Substitutions in a nanobody against ferrous iron transport protein A

The target is ferrous iron transport protein A from Bacillota, a small protein associated with bacterial iron uptake.

Target sequence: MSIGQAAQLSKNIPQHIDKKGDSLLLDLKPGVESKITGIKTKDASIIKKMMAMGVLPGMSVTIIRKFPSVVFKVGNTTMAVDKAIAKCIEVKE

Starting nanobody: QVQLQESGGGLVQAGGSLRLSCAASGSILSIYPTGWYRQAPGKEREFVAGILTDGDTDYADSVKGRFTISRDNAKNTVYLQMNSLKPEDTAVYYCAVIIGRRSGGILDVSGIKYYWGQGTQVTVSS

This is the structural model for those sequences.
């Protein structure tokens, strides 16, 4: 194991999540307001659909419910997405 | 018509276990998501556990690690195994089938409908 990988393993202990910073839309509790930080997927069609619906970095988002689909409010729009899509949306409280 | 019947409730001591069953007519539990919800006196009905058609499961934080949802497609039945029961788990437990319209992974919120069973009482004594 290289020196870089040993250091990387030490740095990978959850240093950046000690404040619940970046997380997934899927992981939010209902009623908690957060901000969208990004859409992380290789699927360009999902990115285009989300951006067209107003799911953009900087927008505030609030979860309404999470089963069987994730229902959330962004701006003045309420929408529902499958869990697979909700896993692609990154948020910060 | 969607017809659901819960069973398996009862009185149990804290720390004990119960297994709830939700039996449905036809094959509807294999083609629609199924969830367990509960309602204590004076409180709103809350989500407990759910199972998607692909077998993926979800749990409320308050029950995670203690409750397990499962489905037997041959019996058209969904189960809720409840272990390490606490007095706070006392409620009427309802199963529901959730039917909604989909468009490319985005759901029409106004078209999502819940079909409920009659409920089964679970009482956990201290």
């Amino acid at each position: 194991m290289s020196i870089g990988q040993a250091a990387q393993l030490s740095k990978n202990i959850p240093q950046h999540i000690d404040k619940k910073g970046d997380s997934l839309l899927l992981d939010l509790k209902p009623g908690v307001e957060s901000k969208i930080t990004g859409i992380k997927t290789k699927d360009a069609s999902i990115i285009k659909k989300m951006m067209a619906m107003g799911v953009l970095p900087g927008m505030s988002v609030t979860i309404i419910r999470k089963f069987p689909s994730v229902v959330f409010k962004v701006g003045n729009t309420t929408m529902a997405v499958d869990k697979a899509i909700a896993k692609c949306i990154e948020v910060k409280e | 018509q969607v017809q659901l019947q819960e069973s398996g409730g009862g009185l149990v001591q804290a720390g004990g276990s119960l297994r709830l069953s939700c039996a449905a007519s036809g094959s509807i539990l294999s083609i629609y998501p199924t969830g367990w919800y509960r309602q204590a006196p004076g409180k709103e009905r809350e989500f407990v556990a759910g199972i998607l058609t692909d077998g993926d499961t979800d749990y409320a934080d308050s029950v995670k690690g203690r409750f397990t949802i499962s489905r037997d497609n041959a019996k058209n039945t969904v189960y809720l195994q409840m272990n390490s029961l606490k007095p706070e788990d006392t409620a009427v437990y309802y199963c529901a089938v959730i039917i909604g319209r989909r468009s490319g992974g985005i759901l029409d919120v106004s078209g999502i409908k819940y079909y409920w069973g009659q409920g089964t009482q679970v009482t956990v004594s201290s």

The site includes a target loop from Lys66 to Ser69, a strand from Thr78 to Val81, the adjoining Asp82 and Lys83, and a helix bearing Met50. Numbering is sequential along each chain, rather than following an antibody scheme. All structures and binding effects here are computed, not measured. Each variant is compared with the reference, the best design so far, beginning with the starting nanobody.

1. Gly35Ala with Arg102Leu makes a far poorer predicted binder, with no reliable pose. In the reference, Gly35 in CDR1 grazes the target's Phe67, and Arg102 in CDR3 forms a salt bridge with its Asp82. Leucine cannot pair with that charge and alanine may crowd the ring, so either could be responsible.

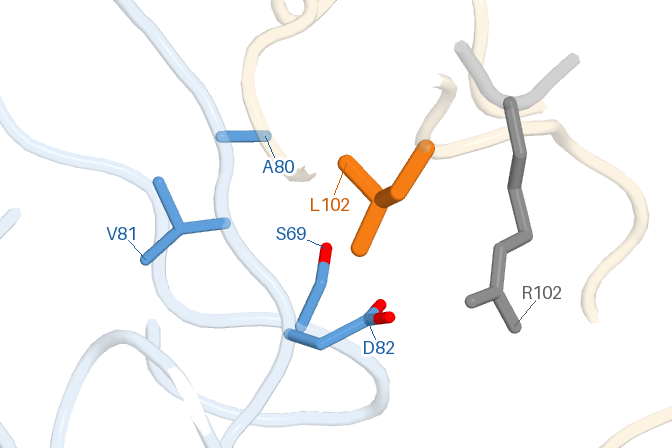
Arg102Leu overlaid on the earlier pose near target Ala80, Val81 and Asp82, with the old side chain gray, the new one orange and target residues blue. Throughout, dashed lines are the polar contacts of just the one model drawn; some don't hold up in repeat predictions, and the text doesn't count them.

2. Tyr114Ala sends computed binding sharply down and leaves the pose uncertain. This CDR3 tyrosine only brushes the target's Arg65, Phe67 and Pro68. Its ring may matter for supporting the binder's own loop.

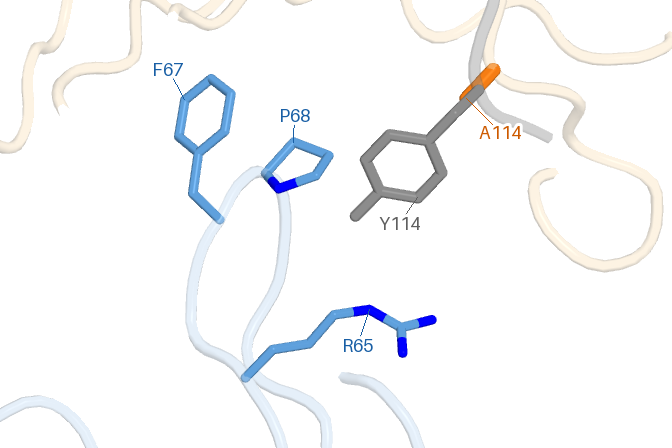
Tyr114Ala overlaid on the earlier pose near target Arg65, Phe67 and Pro68.

3. With Pro33Arg and Val109Thr, the modelled interaction gets much weaker, and no dependable pose emerges. Pro33 in CDR1 ordinarily rests against the target's Phe67 and Pro68, and Val109 in CDR3 against its Met79 and Ala80. Both substitutions bring polar groups to nonpolar contacts, a plausible cost.

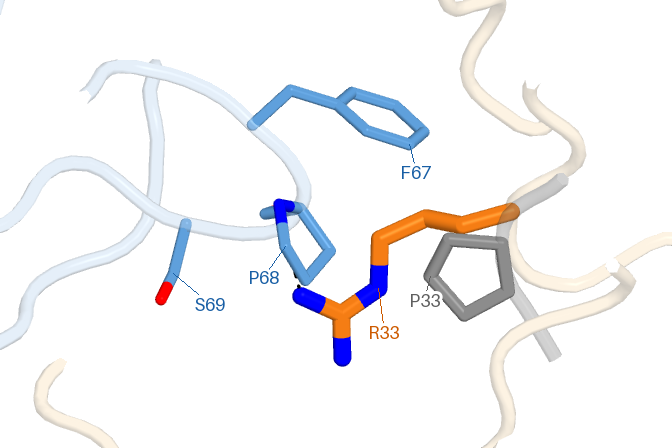
Pro33Arg beside target Phe67, Pro68 and Ser69.

4. Ile31Lys with Leu107Val is superior by the score and becomes the reference. Position 31 in CDR1 makes no lasting contact either way. In CDR3, Val107 keeps leucine's packing against the target's Ser69 and Ala80 and its backbone hydrogen bond to Ala80. Valine favors extended backbones, which may suit this pairing, but its effect is not isolated.

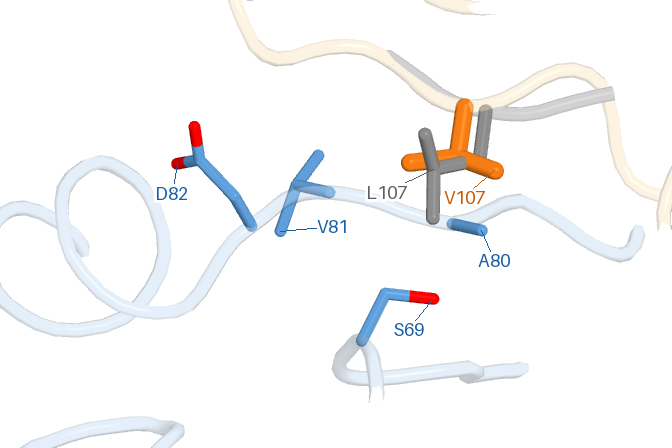
Leu107Val beside target Ser69, Ala80 and Val81.

5. Asp56Asn with Tyr114Gln is a much poorer predicted binder that cannot be placed with confidence. Asparagine removes the charge through which Asp56 in CDR2 pairs with the target's Lys83. Glutamine removes the ring near its Arg65, which might be enough alone, given variant 2.

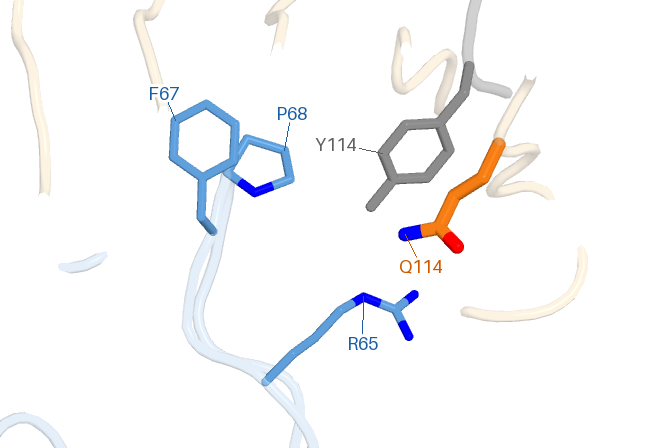
Tyr114Gln beside target Arg65, Phe67 and Pro68.

6. Thr34Val with Asp56Trp leaves computed binding about level, and the reference stands. Position 34 in CDR1 still skims the target's Phe67. Trp56 trades a salt bridge for packing against the target's Leu26 and Lys83. The binder's Asp58 also leaves Lys83 and rests against Lys66, while its Asp54 takes up the salt bridge and Val109 loses contact with Met79 and Ala80. These gains and losses may cancel.

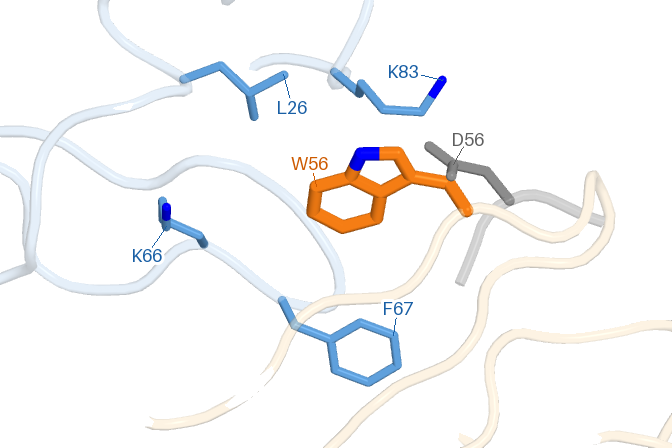
Asp56Trp among target Leu26, Lys66, Phe67 and Lys83.

7. The modelled interaction gets stronger with Gly100Ser, which is carried forward. Neither residue at this CDR3 position touches the target consistently, so contacts do not explain the gain. Replacing flexible glycine may steady the loop.

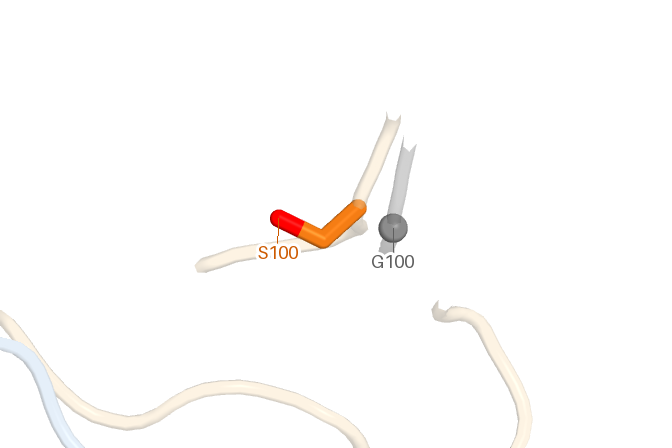
Gly100Ser, with no target residue close enough to draw.

8. Ser100Ala scores about the same, so serine stays. Alanine also makes no persistent target contact. The hydroxyl appears dispensable, which fits the idea that a small side chain helps by restricting the backbone.

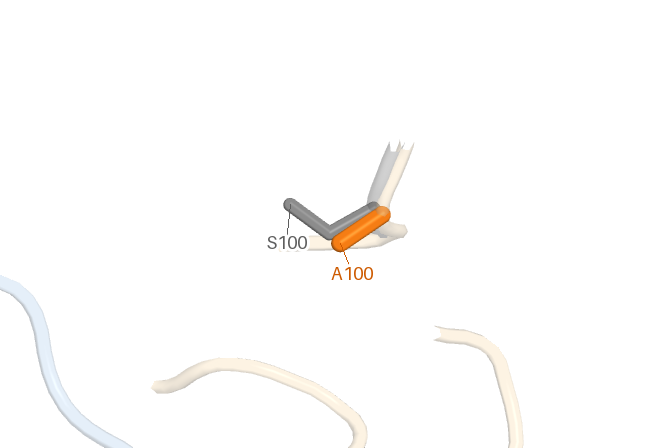
Ser100Ala, with no target residue close enough to draw.

9. Pro33Trp with Val109Ser is far inferior by the score and yields no trustworthy pose. Tryptophan may be too large for proline's place against the target's Phe67 and Pro68. Serine gives up the nonpolar surface that Val109 now lays against Thr78, Met79 and Ala80. As in variant 3, the two effects cannot be separated.

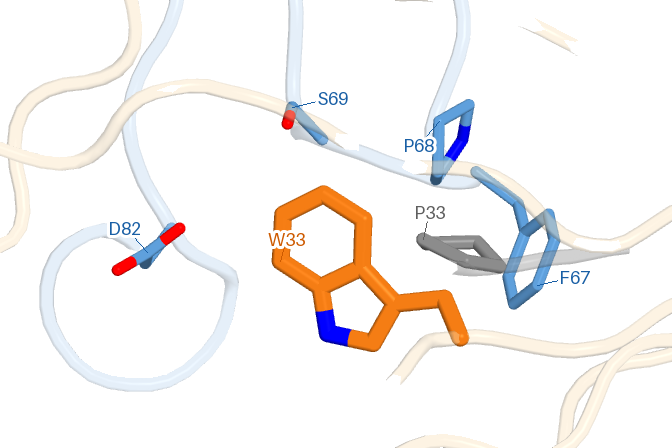
Pro33Trp beside target Phe67, Pro68 and Ser69.

10. Computed binding falls steeply with Gly50Ser and Gly105Tyr, and the pose is unresolved. In the reference, Gly50 in CDR2 lightly touches the target's Phe67, while Gly105 in CDR3 hydrogen-bonds to its Asp82, backbone to backbone. Either glycine may occupy a spot with little room to spare.

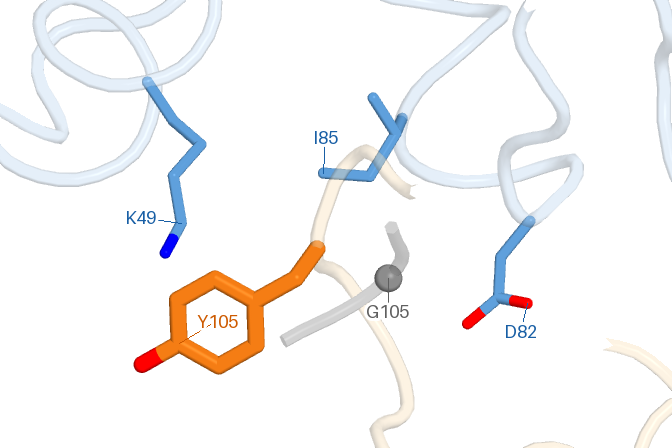
Gly105Tyr near target Lys49, Asp82 and Ile85.

11. Asp58Thr with Gly105Glu gives a poorer predicted binder. Thr58 in CDR2 loses the salt bridge to the target's Lys83 and merely grazes Phe67. Glu105 keeps the backbone bond to Asp82 and adds packing against Ile85, but the binder's Val107 loses a contact it has in the reference with Val81. The missing charge pair, or an acid placed near Asp82, could account for the decline.

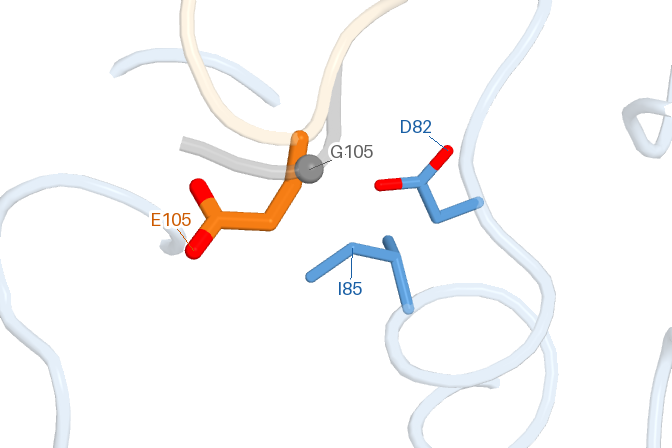
Gly105Glu beside target Asp82 and Ile85.

12. Gly104Tyr makes little difference to the modelled interaction and is not kept. This CDR3 glycine just reaches the target's Ile85, and tyrosine brushes both Ile85 and Ile46. The ring apparently finds room but little to grip.

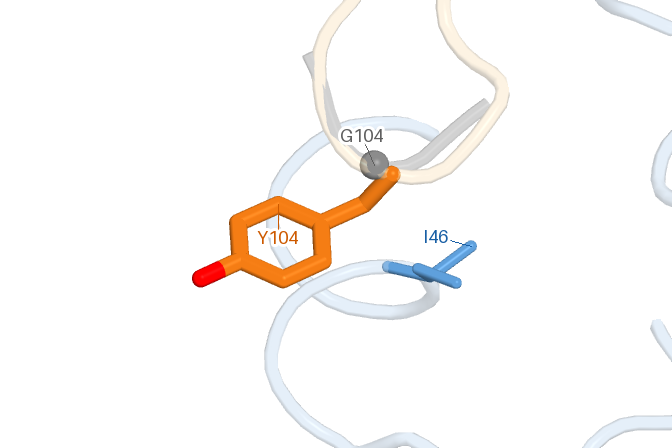
Gly104Tyr near target Ile46.

13. Ile98Phe with Tyr114Trp drives computed binding far down, leaving no credible pose. In the reference, Ile98 in CDR3 sits against the target's Pro68, and Tyr114 now hydrogen-bonds to its Arg65. Larger rings may crowd this patch, and tryptophan lacks tyrosine's hydroxyl.

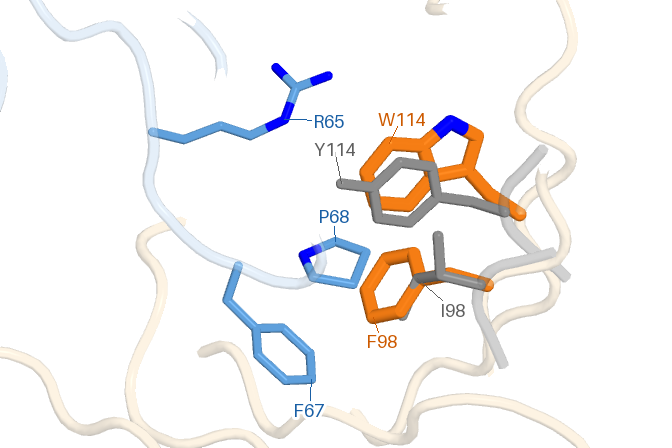
Ile98Phe and Tyr114Trp beside target Arg65, Phe67 and Pro68.

14. Thr57Asp is essentially tied with the reference by the score and is set aside. Threonine in CDR2 makes glancing contact with the target's Lys83, while aspartate makes no stable contact. Being next in sequence to salt-bridging residues does not ensure that an acid points toward the lysine.

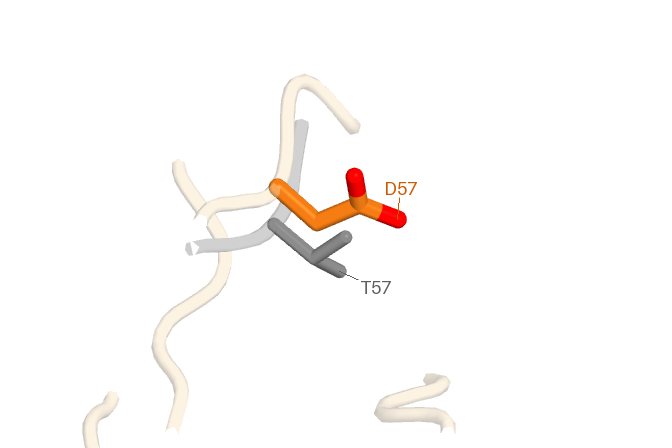
Thr57Asp, with no target residue close enough to draw.

15. Ile51Gln is a comparable predicted binder, so isoleucine remains. Both side chains at this CDR2 position lie at the fringe of the target's Phe67, which suggests that the interface depends little on their chemistry.

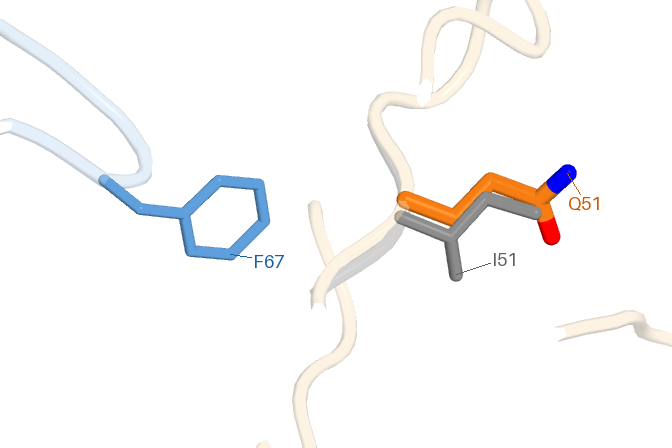
Ile51Gln near target Phe67.

16. With Lys31Ser and Val107Leu, the modelled interaction gets weaker. Position 31 remains without a regular target contact. Leu107 keeps the backbone bond to the target's Ala80 and the packing against Ser69 and Ala80, but lacks valine's contact with Val81. This fits a preference for valine, although, as in variant 4, position 31 changes too.

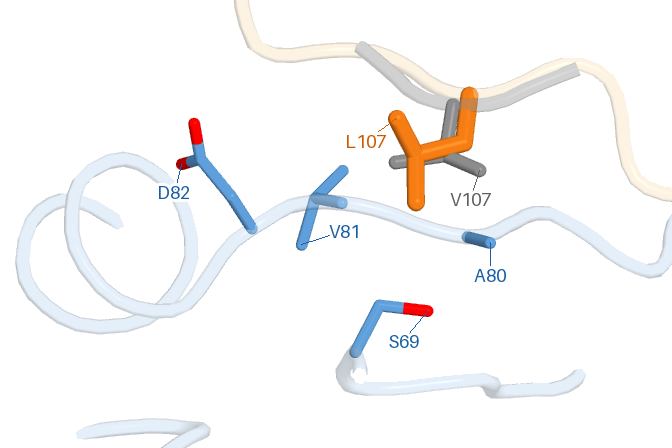
Val107Leu beside target Ser69, Ala80 and Val81.

17. Computed binding goes up with Ser110Ala and Gly111Ser, and this variant becomes the reference. Neither CDR3 position engages the target steadily, before or after, so the contacts offer no explanation. The pair may help shape the loop just beyond Val109.

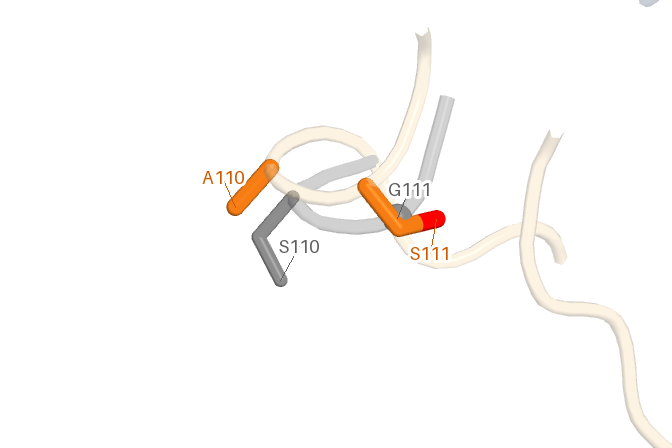
Ser110Ala and Gly111Ser, with no target residue close enough to draw.

18. Arg102Ile with Gly105Met is far inferior by the score. Ile102 loses the salt bridge to the target's Asp82 and finds no replacement, and the binder's Asp56 loses its bridge to Lys83. Met105 keeps its backbone bond and packs against Asp82 and Ile85, while Val107 gains contact with Ser69. The added packing seemingly cannot offset the lost charge pairs.

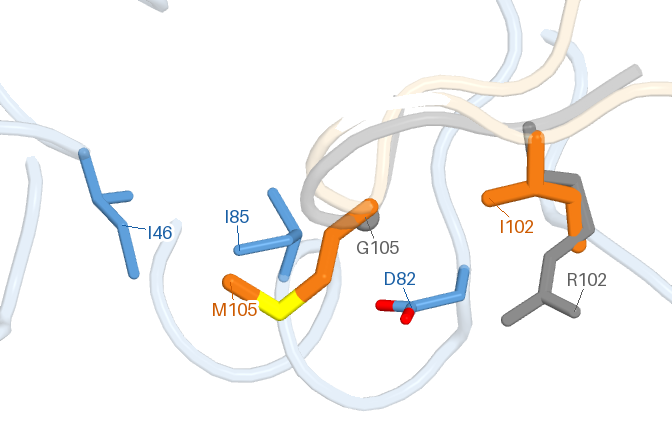
Gly105Met and Arg102Ile near target Ile46, Asp82 and Ile85.

The best design is variant 17, a far better predicted binder than the start, with a confidently modelled interface. It carries Ile31Lys, Gly100Ser, Leu107Val, Ser110Ala and Gly111Ser.

Final nanobody: QVQLQESGGGLVQAGGSLRLSCAASGSILSKYPTGWYRQAPGKEREFVAGILTDGDTDYADSVKGRFTISRDNAKNTVYLQMNSLKPEDTAVYYCAVIISRRSGGIVDVASIKYYWGQGTQVTVSS

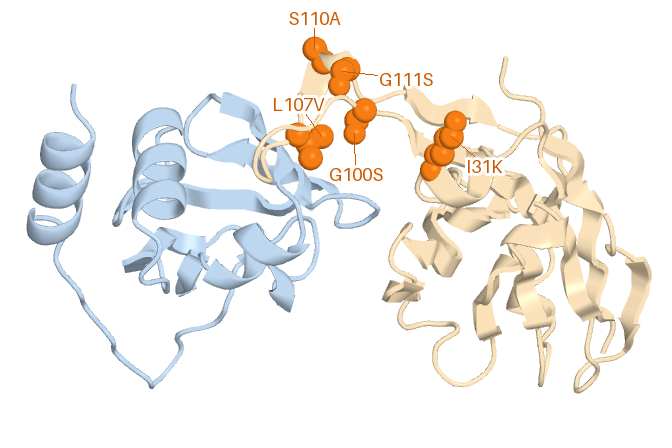
The final complex, with the target pale blue, the binder pale orange and side chains that differ from the start as orange spheres.

The predictions favor a binder that covers the target's Phe67 and Pro68 with well-fitted nonpolar side chains: Pro33, framework Phe47, Leu52 and Ile98. Beside them, Tyr114 hydrogen-bonds to the target's Arg65. In CDR3, Gly105 and Val107 pair through their backbones with the target's Asp82 and Ala80, while hydrophobic Ile106 meets Met50 and Met53, and Val109 lies along Thr78 to Ala80. Charges are matched as well, with the binder's Arg102 facing Asp82 and its Asp56 and Asp58 facing Lys83, though position 56 can accept tryptophan when another acid steps in.

Further gains in predicted binding come with small side chains at CDR3 positions 100, 110 and 111, away from direct contact. The clearest thing to avoid is stripping the ring from Tyr114. Paired substitutions also caution against nonpolar residues at 102, polar ones at 109, and extra bulk at 33, 98 or 105, though none of these is tested alone.